The target is an acyl carrier protein from Hymenobacter.

Target sequence: MLATPSLPSGDLTRHVKHLIRRRKGVPLNRLRPTADLQAELGFDTLDLVDIILELEQHYRLTIPDEVPLRTINDFVQFLSRQQSNGSSARAA

Starting nanobody, numbered sequentially along the chain like the target: QVQLAESGGGLVQAGGSLRLSCAASGRNFRIYYEGWFRQAPGKERDFVAGIHVPSRRIYYADSVKGRFTITRDNYKNTLYLQMDSLKPEDTAVYYCKGNVLDLVTGRYYDVWGQGTLVTVSS

Here is the predicted structure of the unmutated complex.
Amino acid sequence: MLATPSLPSGDLTRHVKHLIRRRKGVPLNRLRPTADLQAELGFDTLDLVDIILELEQHYRLTIPDEVPLRTINDFVQFLSRQQSNGSSARAA
Amino acid sequence: QVQLAESGGGLVQAGGSLRLSCAASGRNFRIYYEGWFRQAPGKERDFVAGIHVPSRRIYYADSVKGRFTITRDNYKNTLYLQMDSLKPEDTAVYYCKGNVLDLVTGRYYDVWGQGTLVTVSS
């Protein structure tokens, strides 16, 4: 039986990069997973909120406000932990 | 061709209140997120408050939580910032920013207003 599996970290990274490129126009080759989105890529808080909310909708989960999200890797680590902890996204 | 126009700035005594407005105008657009930024003389532009329009989720900078309230009239495409308990350090030019979907091209782009000055005297 095949359930929808948790995505590997590489696939999560690709998804976050493509979302950022689509919303902010940053080329994929500039989107190093360790780059600070605000300090290095010029994101403001609204840019981060947009990414957060798109990911919450797609993965049907909630990202608490206190979670520090400075880099693409921070997003990926949070999403990966949510999938392995069984804290699945709720239906929209 | 979306344009954002801020209004409501002015001079106010510390402890006072002001309400800023940001009216969006144009055709064939939808605003996805919108917010307020401010820039004091000699400083970088800082985030103040924002709203993600489809989800209605709201964010505030720590320095304004409990004092400022962001709201949006989706019918009028107008964003508001109610500023209470104003402090001299709130003195700045306040800018409205929107992330807009162009319904003709399908592209997203950012738009900024020209700003409205808020001066808080002690």
């Amino acid at each position: 039986m095949l359930a929808t599996p948790s995505l590997p970290s590489g696939d999560l990274t690709r998804h976050v990069k493509h979302l950022i490129r689509r919303r902010k126009g940053v080329p994929l080759n500039r989107l190093r997973p360790t780059a600070d989105l605000q300090a290095e890529l010029g994101f403001d808080t609204l840019d981060l909120v947009d990414i957060i909310l798109e990911l919450e909708q797609h993965y049907r989960l909630t990202i608490p406000d206190e979670v520090p999200l400075r880099t693409i890797n921070d997003f990926v680590q949070f999403l990966s932990r949510q999938q392995s902890n069984g804290s699945s996204a709720r239906a929209a | 061709q979306v344009q954002l126009a801020e209004s409501g700035g002015g001079l106010v005594q510390a402890g006072g209140s002001l309400r800023l407005s940001c009216a969006a105008s144009g055709r064939n657009f939808r605003i996805y997120y919108e917010g307020w930024f401010r820039q004091a003389p000699g400083k970088e532009r800082d985030f103040v408050a924002g709203i993600h329009v489809p989800s209605r989720r709201i964010y505030y900078a720590d320095s304004v939580k409990g004092r400022f309230t962001i709201t949006r009239d989706n019918y009028k495409n107008t964003l508001y910032l109610q500023m209470d308990s104003l402090k001299p350090e709130d003195t700045a030019v306040y800018y409205c920013k929107g992330n807009v979907l162009d319904l003709v091209t399908g592209r997203y782009y950012d738009v900024w207003g020209q700003g409205t000055l808020v001066t808080v005297s002690s």

All structures and binding effects described here are computed predictions, not experimental measurements.

The first mutant, with methionine in place of Glu34 in the binder's CDR1, is predicted to strengthen binding. Both side chains only graze the target's Leu46, and binder Arg57 loses a salt bridge to target Asp65, so the contacts do not explain the gain. Removing a negative charge near an acidic surface may help. This mutant becomes the reference.

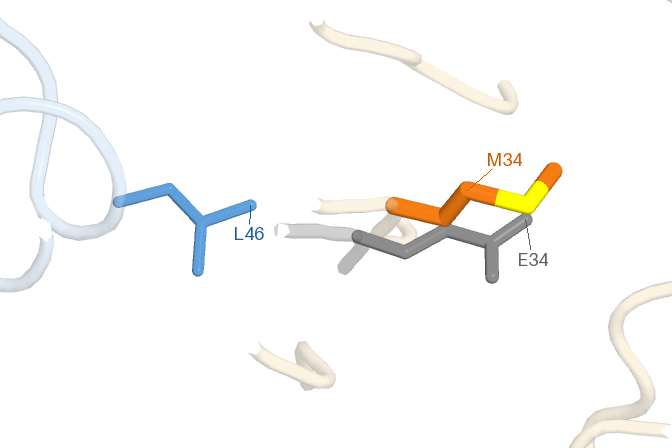
Methionine in place of Glu34 beside target Leu46, with the old side chain gray, the new one orange and target residues blue. Here and below, any dashes link polar atoms that lie close in one sampled model; the description keeps to bonds found in a majority of the models.

Asparagine in place of Tyr33 in CDR1 is predicted to strengthen binding relative to that reference. Tyrosine hydrogen-bonds to the target's Lys24 and Asp47 and lies against Leu46 and Asp50. Asparagine keeps only Leu46, adding a hydrogen bond to its backbone. Binder Tyr59 and Lys97 now also reach this leucine, suggesting that the smaller residue allows a closer fit. Asn33 joins Met34 in the reference.

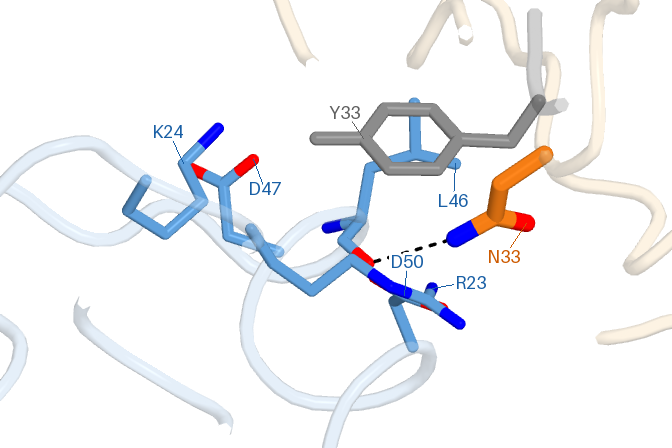
Asparagine in place of Tyr33, with target Arg23, Lys24, Leu46, Asp47 and Asp50.

With tyrosine in place of Asn99 in CDR3, binding is predicted to weaken sharply. Asparagine hydrogen-bonds to the target's Asp47, whereas tyrosine rests against Arg23 and bonds to its backbone. Target Leu46 also loses its hydrogen bond with binder Asn33 and its contact with Tyr59, so the ring may disturb the fit there. Asn99 stays.

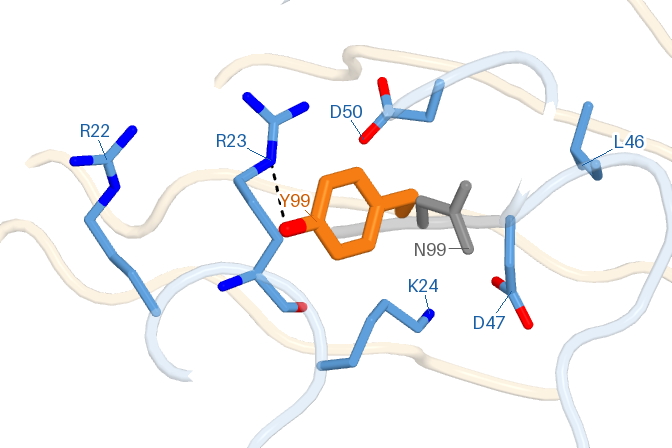
Tyrosine in place of Asn99, with target Arg23, Leu46, Asp47 and Asp50.

Asparagine in place of Asp110 in CDR3 is predicted to weaken binding. Aspartate forms a salt bridge with the target's Lys24 but sits near the like-charged Asp47, and the neutral amide makes only faint contact with either. The lost attraction apparently outweighs the relieved repulsion, and Asp110 is retained.

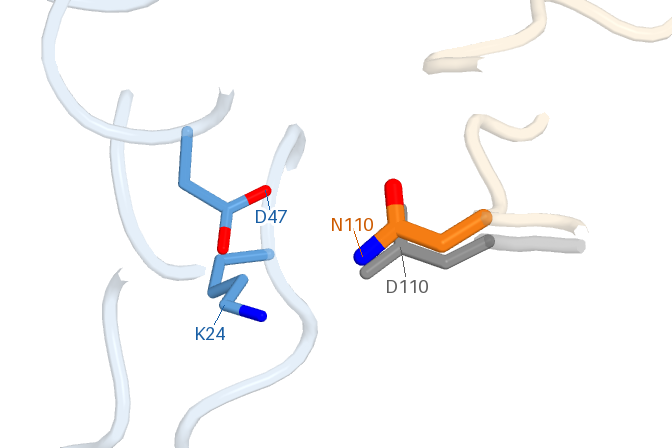
Asparagine in place of Asp110, with target Lys24 and Asp47.

Glutamine in place of Tyr32 in CDR1, combined with histidine in place of Tyr108 in CDR3, is predicted to weaken binding greatly. Tyr32 lies against the target's Arg23 and Asp50, while glutamine merely brushes Arg23. Histidine keeps Tyr108's contact with target Arg23 and adds a hydrogen bond, but gives up Arg22. Binder Tyr59 also leaves target Leu46. Reduced aromatic cover of the arginines may contribute, though the mutations cannot be judged separately. Neither is kept.

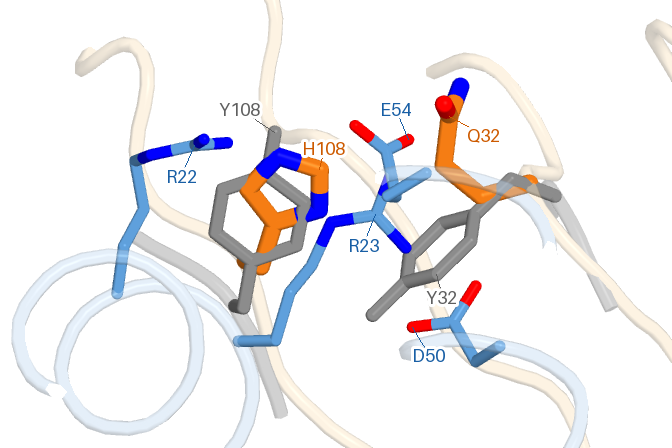
Glutamine in place of Tyr32 and histidine in place of Tyr108, with target Arg22, Arg23 and Asp50.

Serine in place of Tyr32 leaves predicted binding essentially unchanged. The ring's contacts give way to a hydrogen bond with the target's Asp50, and binder Tyr108 gains one with target Arg23. These polar contacts seem to compensate, so a ring appears dispensable at position 32. The reference remains as it is.

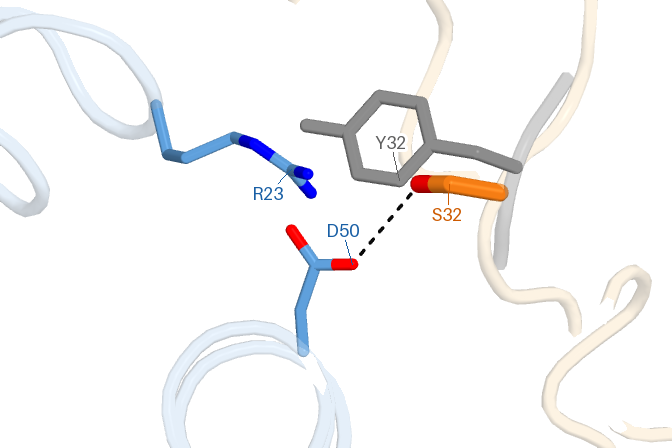
Serine in place of Tyr32, with target Arg23 and Asp50.

Leucine in place of Tyr59 in CDR2 is predicted to weaken binding. Tyrosine covers the target's Leu46 and Val49, while leucine only skims Thr45 and Val49. Binder Asn33 gains contact with target Asp50 but loses its bond to the Leu46 backbone. This nonpolar patch probably needs the ring's reach and breadth, and Tyr59 stays.

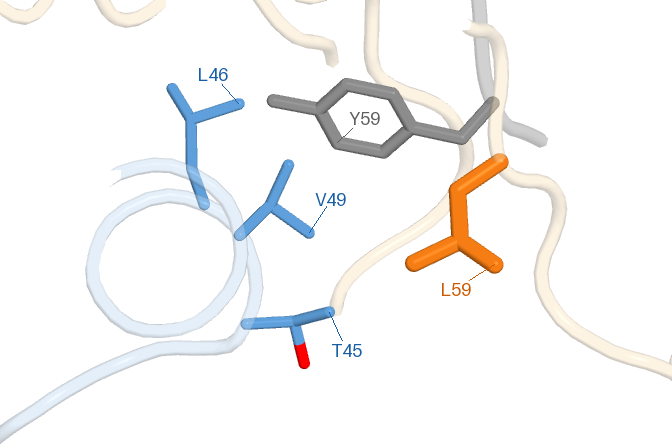
Leucine in place of Tyr59, with target Thr45, Leu46 and Val49.

When serine in place of Tyr32 is paired with serine in place of Gly50 in CDR2, binding is predicted to weaken. Ser32 hydrogen-bonds to the target's Arg23 and Asp50. Ser50, like glycine, hardly meets target Leu46, and binder Tyr59 loses contact with that leucine. Because Ser32 alone makes little difference, the likely cause is Ser50, perhaps through crowding. The pair is dropped.

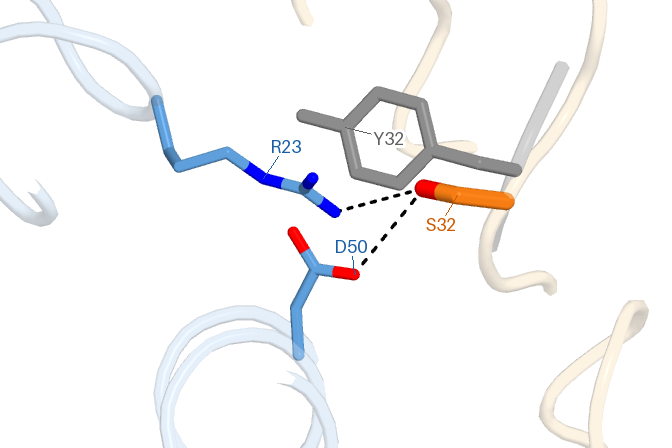
Serine in place of Tyr32, with target Arg23 and Asp50.

A mutant with asparagine in place of Gly50 and arginine in place of Tyr59 is predicted to weaken binding severely. Asn50 presses against the target's Leu46. Arg59 keeps Val49 and forms a salt bridge with Asp65 on the target, but abandons Leu46. A polar amide may be a poor substitute for a ring beside this leucine, although either mutation could be responsible. Neither is adopted.

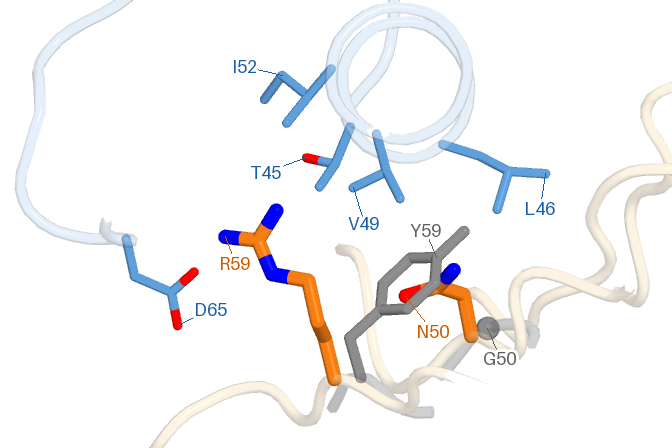
Asparagine in place of Gly50 and arginine in place of Tyr59, with target Leu46, Val49 and Asp65.

Arginine in place of Tyr32 is predicted to weaken binding. It replaces the ring's contacts with a positive charge near the target's Arg23, where repulsion is likely. Binder Asn99 gains a hydrogen bond to that arginine, but Asn33 loses its bond to target Leu46, and Tyr59 and Lys97 lose their contacts with it. Tyr32 is retained.

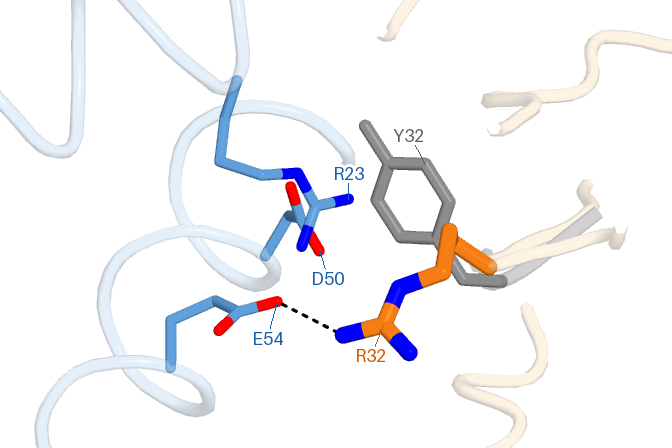
Arginine in place of Tyr32, with target Arg23, Asp50 and Glu54.

Together, lysine in place of Asn99 and tryptophan in place of Tyr108 are predicted to strengthen binding. Lysine turns the hydrogen bond with the target's Asp47 into a salt bridge and lies along Leu46 and Asp50. Tryptophan covers target Arg22 and Arg23 as tyrosine does, with a broader ring. Binder Asn33 shifts its hydrogen bond to target Asp50, and Lys97 no longer sits near the like-charged target Lys24. Both mutations suit their surroundings, but their shares of the gain are unknown. Both enter the reference.

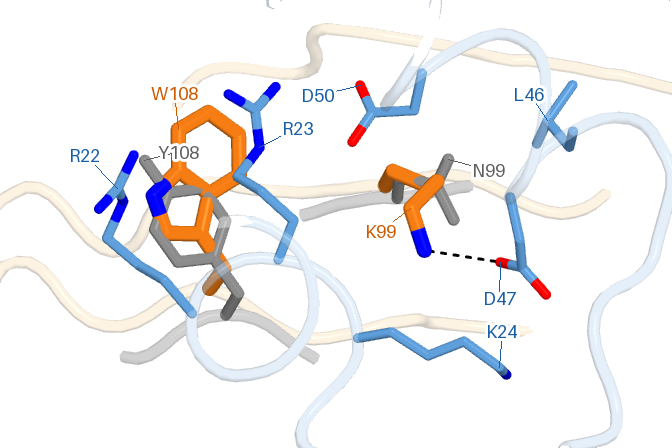
Lysine in place of Asn99 and tryptophan in place of Tyr108, with target Arg22, Arg23, Leu46, Asp47 and Asp50.

Arginine in place of Lys99 is predicted to weaken binding markedly despite preserving the charge. It forms a salt bridge with the target's Asp50 but leaves Asp47 and Leu46, settling against the like-charged Arg23 and bonding to its backbone. Binder Asp110 regains its bridge to target Lys24, but Lys97 also returns to that lysine's vicinity. As with tyrosine here, a bulky end group seems to steer the side chain away from Asp47. Lys99 stays.

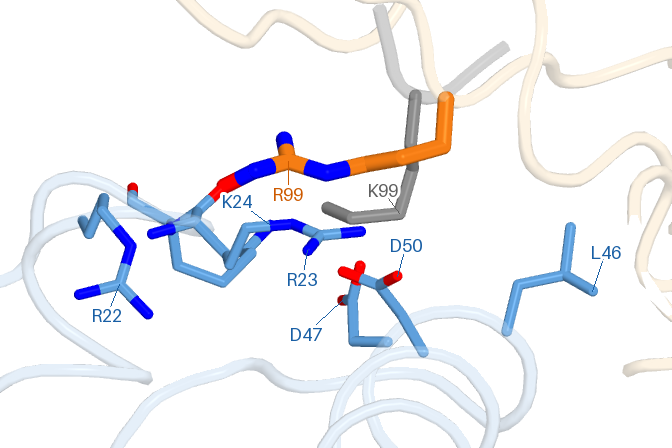
Arginine in place of Lys99, with target Arg23, Leu46, Asp47 and Asp50.

On this reference, serine in place of Tyr32 has no appreciable effect on predicted binding. Tyrosine now only grazes the target's Arg23, so there is little to lose, and serine's hydrogen bond to target Asp50 brings no evident advantage. The mutation is not carried forward.

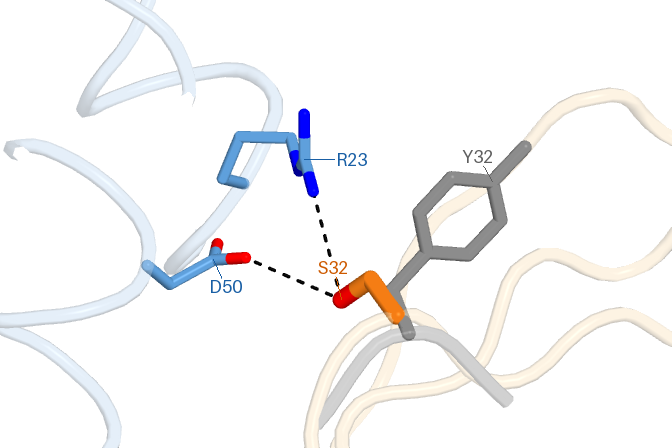
Serine in place of Tyr32, with target Arg23 and Asp50.

Leucine in place of Tyr32, with leucine in place of Ser55 in CDR2, leaves predicted binding about level. Leu32 makes no consistent contact with the target. Leu55 rests against the target's Leu53, which serine only brushes, and Gln57, but binder Asn33 loses its hydrogen bond to target Asp50. Gains and losses may cancel, and the reference stands.

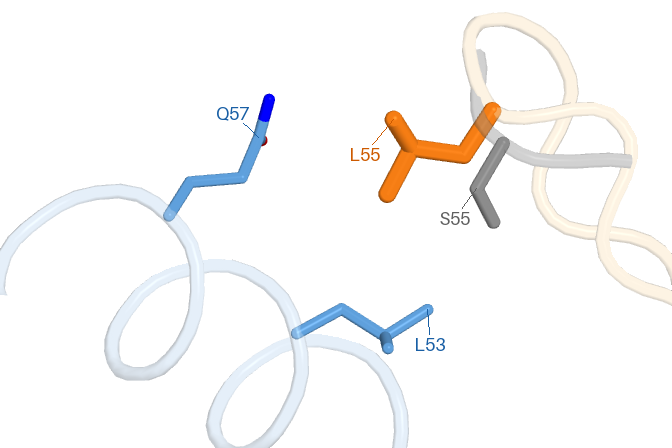
Leucine in place of Ser55, with target Leu53 and Gln57.

Tyrosine in place of Arg57 in CDR2 and methionine in place of Lys99 are together predicted to weaken binding drastically. In the reference, Arg57 lies against the target's Leu53 and forms a salt bridge with Glu56, while Lys99 bridges to Asp47. The mutant cannot be placed reliably on the target, so its contacts are unknown. Losing both positive charges opposite an acidic face is a plausible cause, and neither mutation is kept.

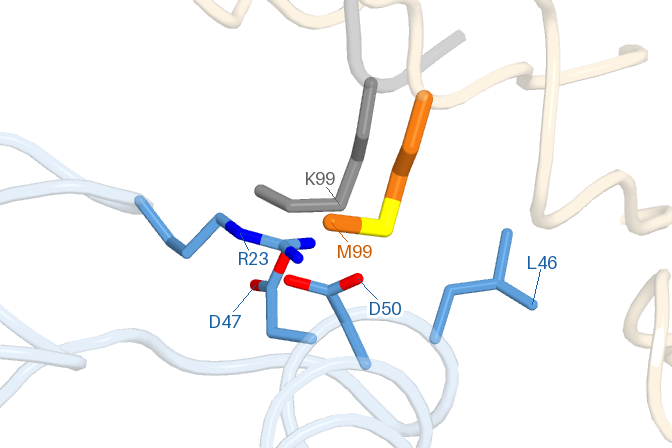
Methionine in place of Lys99, with target Arg23, Leu46, Asp47 and Asp50.

Predicted binding is much weaker with aspartate in place of Asn33 and arginine in place of Tyr59. Asp33 stays against the target's Leu46 and gains a salt bridge to Arg23, but trades the hydrogen bond with Asp50 for likely repulsion. Arg59 bridges to target Asp65 while surrendering Thr45, Leu46 and Val49. The new charge pairs apparently fail to repay these losses, though neither mutation is tested alone. Both are discarded.

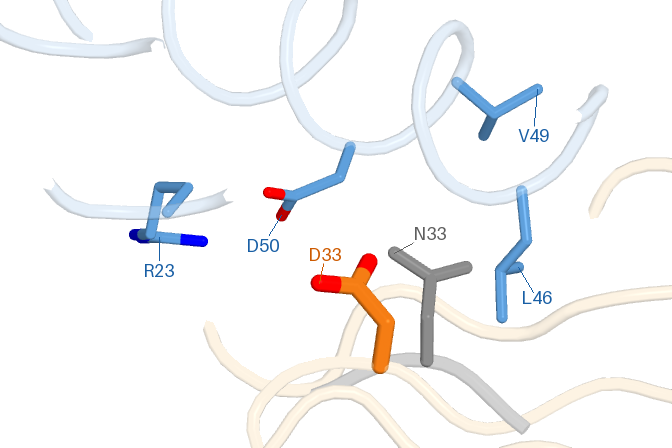
Aspartate in place of Asn33, with target Arg23, Leu46, Val49 and Asp50.

The best design overall carries Asn33, Met34, Lys99 and Trp108. It is predicted to bind far more strongly than the starting nanobody, with moderate confidence in the modelled interface.

Final sequence: QVQLAESGGGLVQAGGSLRLSCAASGRNFRIYNMGWFRQAPGKERDFVAGIHVPSRRIYYADSVKGRFTITRDNYKNTLYLQMDSLKPEDTAVYYCKGKVLDLVTGRWYDVWGQGTLVTVSS

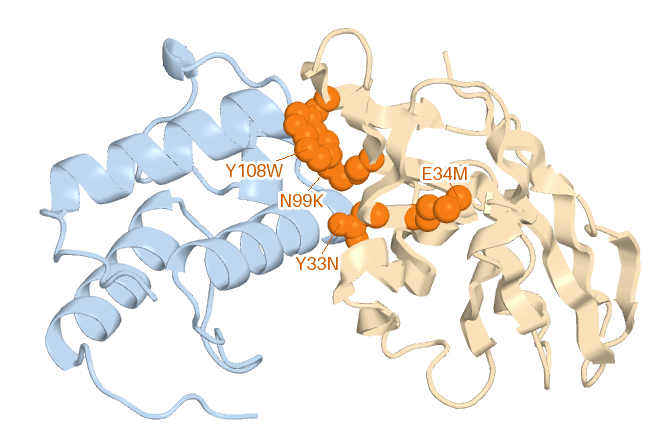
The final complex, with the target pale blue, the binder pale orange and side chains that differ from the start as orange spheres.

The predictions favor a binder that combines aromatic cover with well-placed positive charge. Binder Phe37, Phe47 and Tyr59 cover the target's surface from Asp44 to Val49, centered on Leu46, and His52 meets target Leu53. Binder Lys97 pairs with target Asp44 and Asp47, Lys99 with Asp47, and Arg57 with Glu56. Elsewhere on the binder, the preferences are a small neutral amide at 33, methionine over glutamate at 34, glycine at 50, a large aromatic at 108 against target Arg22 and Arg23, and probably aspartate at 110, although its salt bridge is absent from the final model. Position 32 tolerates serine as well as tyrosine. The predictions disfavor arginine at 32, bulky end groups at 99, and any trade of the Tyr59 ring for a shorter side chain or a peripheral salt bridge.